Biochemist: The target is Protein ApaG: MDEQWQELKGLSVQVSEVLYVPTLEAPEEKPHPFVYFVDIINDSDEQVTLHGRKWVVREHNGETTVLEGDGIVGQRPVLPPKDRYSYNSYHVLAGSGTACGAFYGVTDSGRRVFVAIPEFGMAVPDWV
The starting minibinder is: EISFKKLVRIIKQLIRLIFRNNKEIPEEFYDYFMKEIKKADEEELEEMYEVFKEIVKEFQEKLQ

Structural biologist: The structures and binding effects here may be plausible, but all are computed and none is measured.

Biochemist: What does R20->K + Y49->F + K53->T do to the binder?

Structural biologist: It is predicted to weaken binding. In the parent, R20 on helix 1 hydrogen-bonds to the target's S16, forms a salt bridge with E17 and rests on F37. Y49 and K53, on helix 3, lie against target T23. The mutant has no reliable pose, so I can't separate the edits.

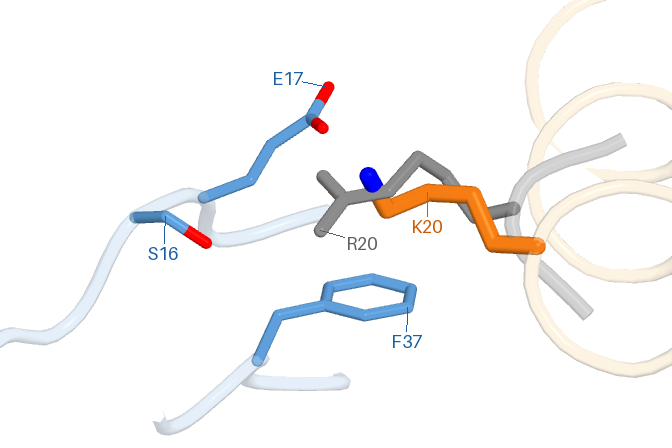
R20->K beside target S16, E17 and F37, with the old side chain gray, the new one orange and target residues blue. Throughout, dashed lines are the polar contacts of just the one model drawn; the text follows the consensus of the predictions, so the two can differ.

Biochemist: And R9->K + L17->F, both on helix 1?

Structural biologist: That mutant is superior by the score and becomes the parent. K9 lies against the target's W127, as arginine did. Binder L17 touched target L19, V21 and V35, whereas F17 touches just V35. An aromatic ring may suit this hydrophobic strand surface, but the contacts don't explain the gain.

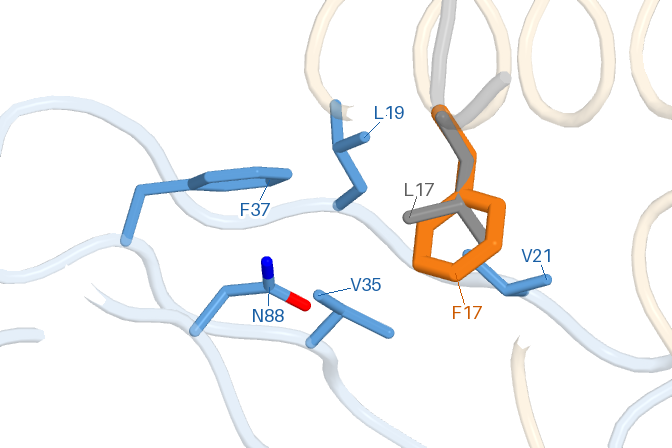
L17->F with target L19, V21, V35 and F37.

Biochemist: Next is K6->Y + L14->Q + R20->I.

Structural biologist: Predicted binding is far weaker, and no trustworthy pose emerges. The parent's K6 leans on target W127 and V128, and its L14 on T23. Both change character, while isoleucine at 20 can supply neither the hydrogen bond nor the salt bridge. Any of these could contribute.

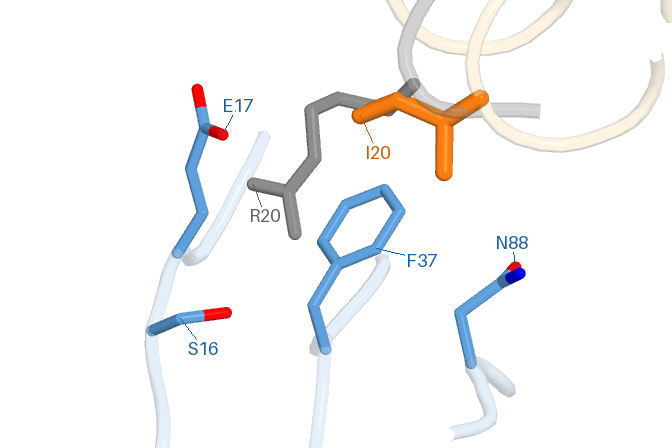
R20->I near target S16, E17 and F37.

Biochemist: How about K6->R + Y49->H + Q60->W?

Structural biologist: It is far inferior by the score. Q60, on helix 3, normally fits against the target's L24, E25 and Y90, hydrogen-bonding to Y90 and the E25 backbone. Tryptophan may be too bulky there, though the mutant's placement is uncertain and the contacts with W127 and T23 could suffer too.

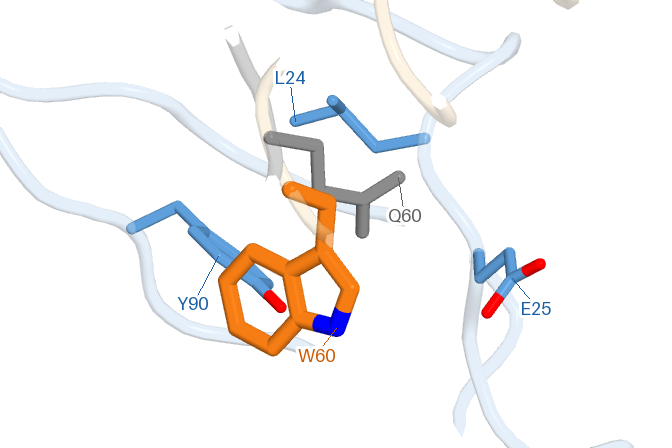
Q60->W laid onto the parent's pose, with target L24, E25 and Y90.

Biochemist: What if L14->S + R20->N puts small polar residues on helix 1?

Structural biologist: The pair is predicted to weaken binding. S14 replaces leucine's packing on target T23 with a hydrogen bond. N20 still meets F37 but loses the bonds to S16 and E17. Elsewhere, binder K57 gains a salt bridge to target E25, apparently too little to compensate.

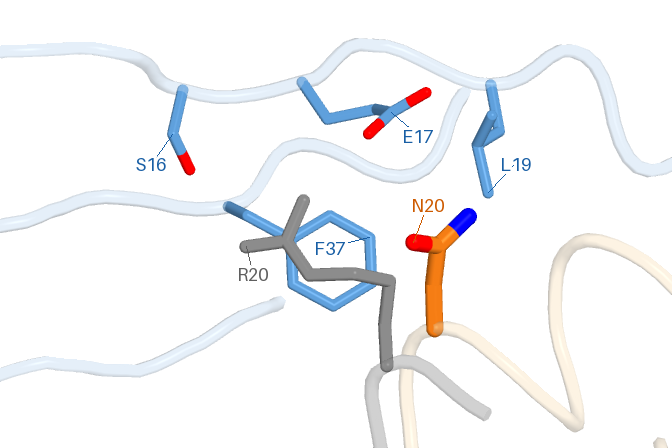
R20->N with target S16, E17 and F37.

Biochemist: Then N21->V + K57->R?

Structural biologist: Predicted binding is essentially unchanged, and the parent stays. In the binder's loop, valine gives up asparagine's hydrogen bond to target N88 and rests on F37 instead. On helix 3, K57 only grazed target E25, while R57 lies along it and forms a salt bridge. Gains and losses may cancel.

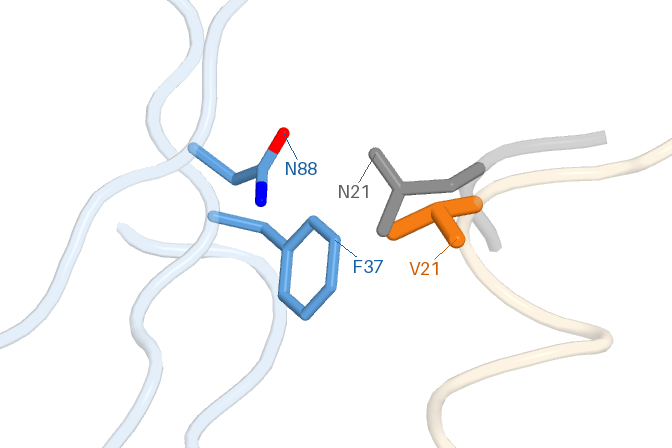
N21->V between target F37 and N88.

Biochemist: What happens with R16->A + R20->T?

Structural biologist: Binding is predicted to weaken sharply, with no dependable pose. Both helix 1 arginines formed salt bridges with the target's E17, and R16 also covered L19. The short, neutral replacements leave that glutamate without either partner, a likely cost.

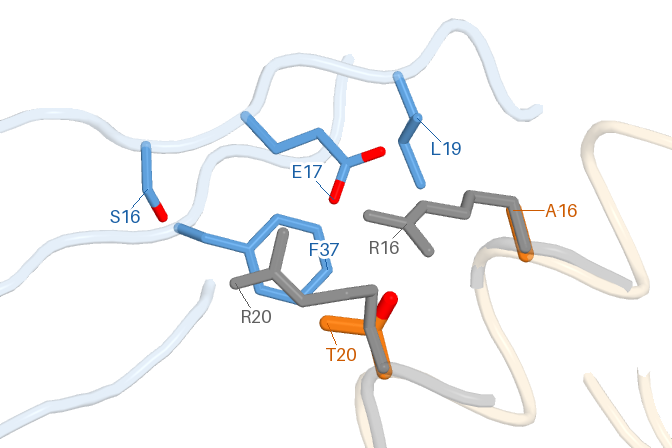
R16->A + R20->T facing target S16, E17, L19 and F37.

Biochemist: On helix 3, what about Q60->H + L63->M?

Structural biologist: By the score, it is much inferior. H60 keeps the contact with target L24 and the hydrogen bond to Y90, but loses E25, backbone bond included. M63 touches S89 where leucine touched N88 and Y90. Perhaps a rigid ring cannot bridge the two sites as glutamine does.

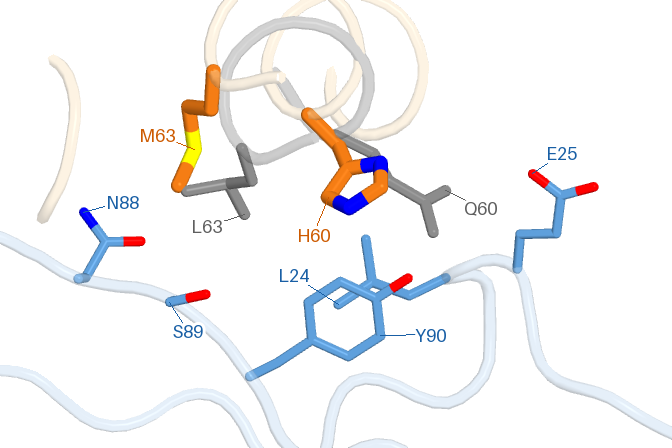
Q60->H + L63->M with target L24, E25, N88, S89 and Y90.

Biochemist: And R16->K + K62->S + L63->M?

Structural biologist: These edits are predicted to strengthen binding, and all carry forward. M63 now lies on the target's L24 and Y90. K16 loses the salt bridge to E17 and only brushes L19, while position 62 has no lasting contact before or after. Binder F17 spreads onto target L19 and F37, and Q13 onto W127. Better packing may be responsible, though no edit is isolated. The salt bridge from 16 looks dispensable.

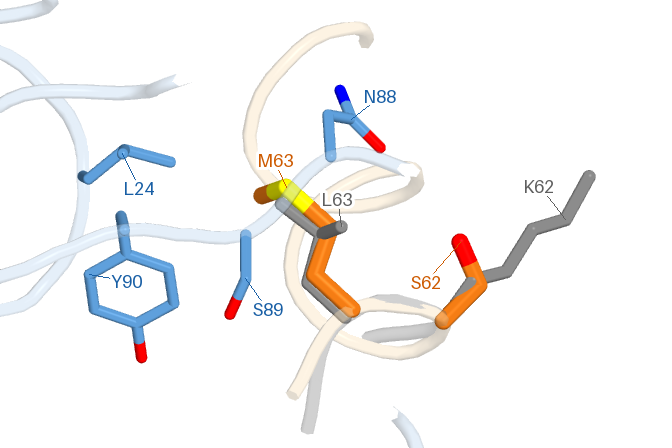
L63->M + K62->S with target L24, N88, S89 and Y90.

Biochemist: Where does K9->E + I10->K + R20->L land?

Structural biologist: It is far inferior by the score. E9 still touches target W127, and K10 keeps isoleucine's neighbors, P22 and W127, but brings a charge to a nonpolar spot. L20 lies against E17, L19 and F37 without arginine's polar bonds. Binder Q13 also loses its hydrogen bond to the target's Y20 backbone. Touching the same residues seems insufficient when the chemistry changes.

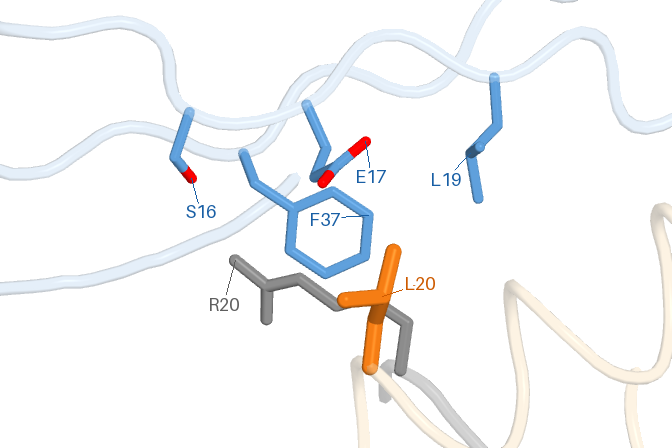
R20->L against target S16, E17, L19 and F37.

Biochemist: What comes of K6->N + K16->N + M63->H?

Structural biologist: A large drop in predicted binding. N6 trades packing on target W127 for a hydrogen bond to its backbone, and position 16 remains marginal. H63 leaves L24 and Y90 for V73 and a hydrogen bond to the N88 backbone. I suspect these bonds are poor substitutes for the lost packing.

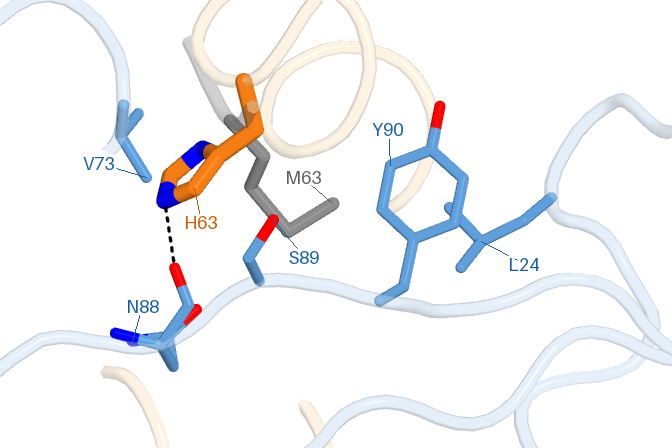
M63->H among target L24, V73, N88 and Y90.

Biochemist: How does L14->M + K57->R fare?

Structural biologist: It is superior by the score, making it the new parent. M14 rests on target T23, as leucine did. Where lysine hardly reached E25, R57 packs against it, forms a salt bridge and hydrogen-bonds to the T23 backbone. Binder M63 shifts from target L24 toward N88 and S89. Arginine's broad, charged tip plausibly helps, but it brought no net gain alongside N21->V, so I can't credit it alone.

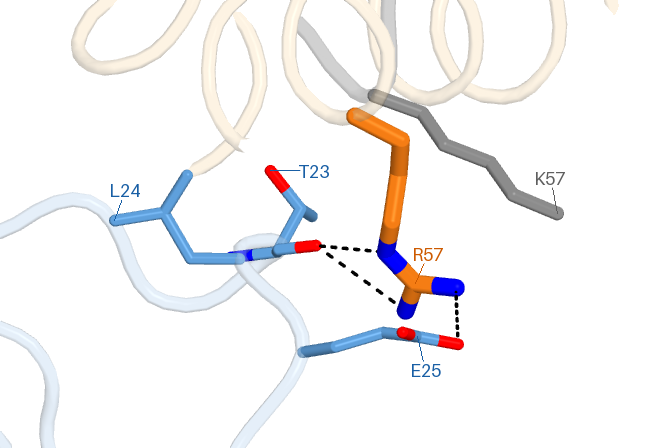
K57->R beside target T23, L24 and E25.

Biochemist: Now Q13->N + Q60->I.

Structural biologist: The prediction is much weaker binding, without a convincing pose. Binder Q13 touched target W127 and bonded to the Y20 backbone, which the shorter asparagine may not reach. Isoleucine at 60 has no side-chain group to bond with E25 or Y90.

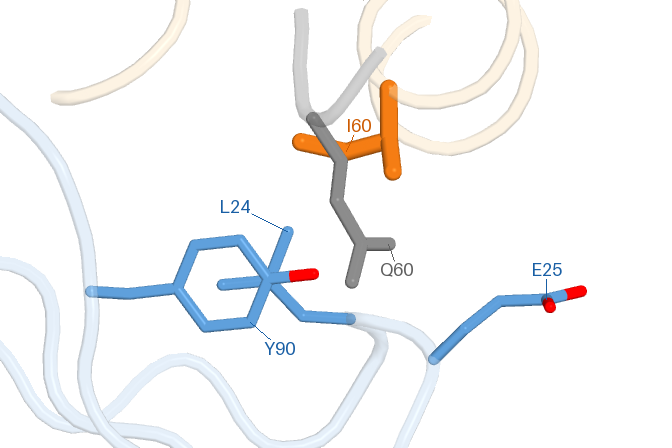
Q60->I with target L24, E25 and Y90.

Biochemist: What about Y49->H + R57->G + M63->H?

Structural biologist: This mutant is markedly inferior by the score. H49 scarcely reaches target T23, and G57 gives up all of arginine's contacts; glycine may also loosen the helix. H63 keeps S89 and again finds V73 and the N88 backbone, but abandons V35 and Y90. Binder F59 picks up nearby contacts, seemingly without making up the loss.

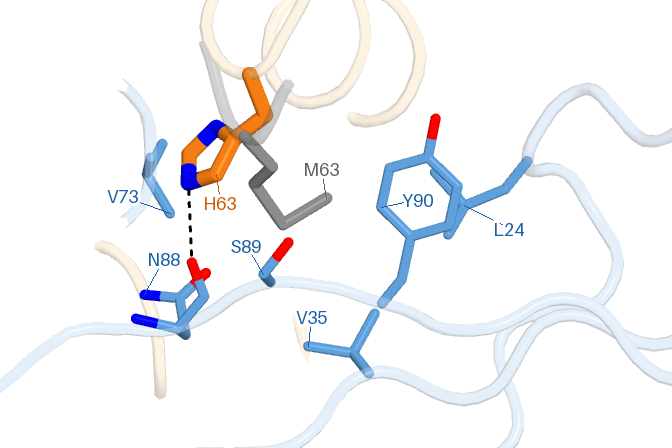
M63->H with target V35, V73, N88, S89 and Y90.

Biochemist: And V56->A + Q60->D?

Structural biologist: Together they are predicted to weaken binding greatly, and the pose is unresolved. Both binder residues lay against the target's L24, and both get smaller. Aspartate also brings a negative charge near E25, which may repel it.

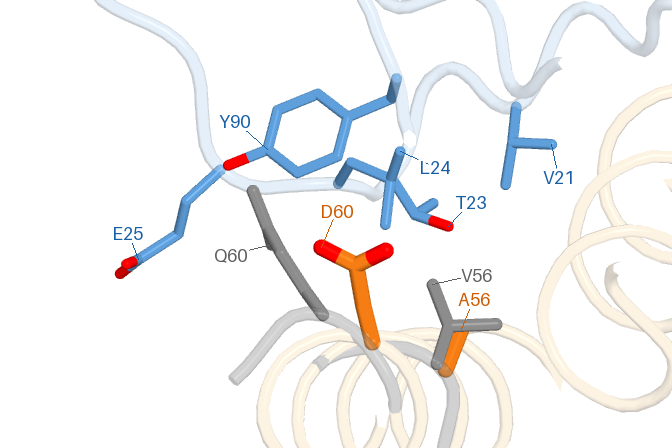
V56->A + Q60->D laid onto the parent's pose, near target L24, E25 and Y90.

Biochemist: Suppose helix 1 gets K9->V + R20->L.

Structural biologist: The score makes it far inferior. V9 still contacts target W127, although binder Q13 no longer does. L20 touches E17 and F37, but the salt bridge and the hydrogen bond to S16 vanish. As with the earlier leucine, this suggests that packing alone is inadequate here.

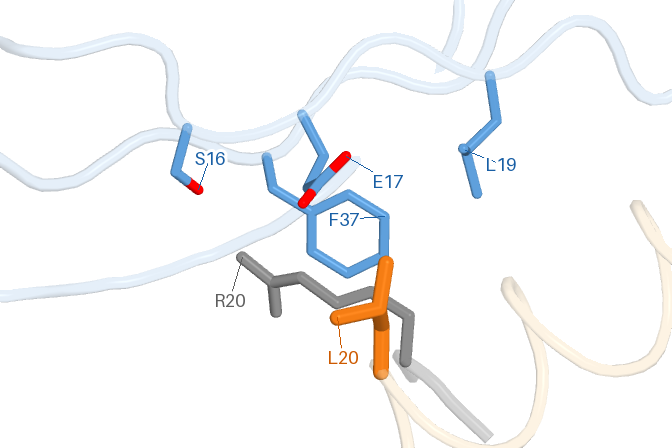
R20->L with target S16, E17 and F37.

Biochemist: What does K6->R + Q60->Y give?

Structural biologist: Predicted binding falls steeply. R6 keeps target W127 and adds a hydrogen bond to its backbone. Y60 still touches L24 and Y90 and reaches S89, but bonds to N88 in place of E25 and Y90. Binder R57 also loses its T23 hydrogen bond and its packing on E25, so the larger ring may disturb its neighbors.

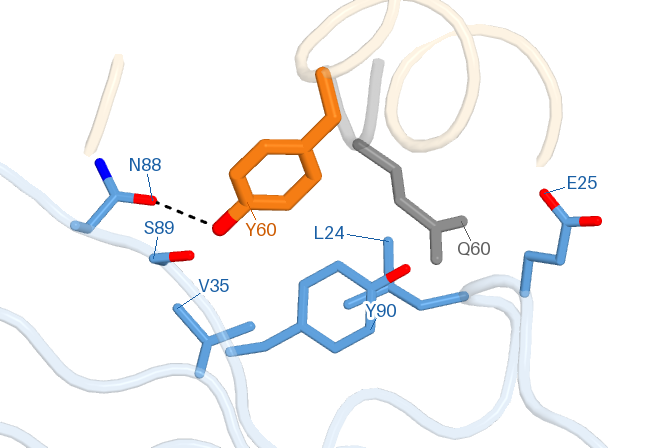
Q60->Y among target L24, E25, N88, S89 and Y90.

Biochemist: And F17->G + R20->Q + Y49->F?

Structural biologist: It is much inferior by the score, and its position on the target is uncertain. Glycine removes the ring that covered target V21, V35 and F37. Q20 lacks the charge to pair with target E17, and F49 drops a hydroxyl from a residue beside T23. The first two look costlier, but that is inference.

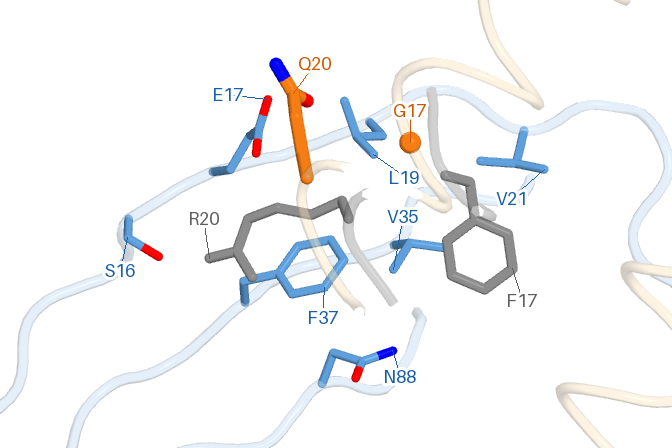
F17->G + R20->Q laid onto the parent's pose, with target E17, V21, V35 and F37.

Biochemist: Which design is best overall?

Structural biologist: The parent carrying R9->K + L14->M + R16->K + L17->F + K57->R + K62->S + L63->M. It is far superior to the start by the score, with a confidently predicted interface. Its sequence is: EISFKKLVKIIKQMIKFIFRNNKEIPEEFYDYFMKEIKKADEEELEEMYEVFKEIVREFQESMQ

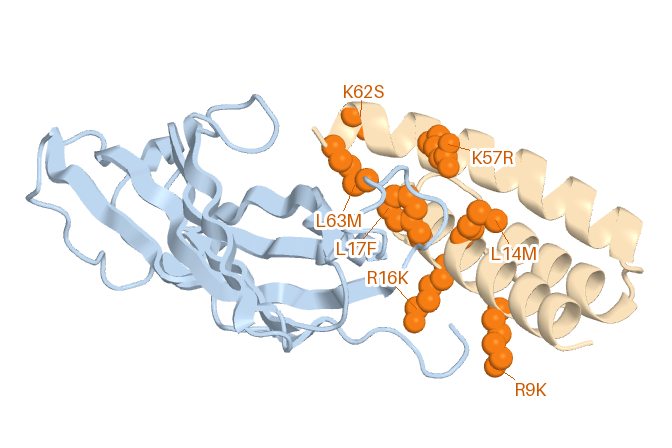
The final complex, with the target pale blue, the binder pale orange and side chains that differ from the start as orange spheres.

Biochemist: So what does this target want from a binder?

Structural biologist: The predictions favor arginine at binder position 20, for target S16, E17 and F37, and glutamine at 60, bridging the E25 backbone and Y90. Every mutant replacing either is inferior by the score, although each carries other edits too.

On helix 1, they favor a large hydrophobic residue at 17 over target V21, V35 and F37, and glutamine at 13 for the Y20 backbone. Binder K6, K9 and I10 gather around target W127, while M14 joins Y49 and K53 on T23. On helix 3, they favor valine at 56 against target L24, arginine at 57 for T23 and E25, and a flexible, nonpolar methionine at 63 beside V35 and Y90. Positions 16 and 62 seem less demanding.

They argue against losing arginine's polar bonds at 20, putting rings or shorter side chains at 60, placing histidine at 63, or cutting 17 or 57 down to glycine.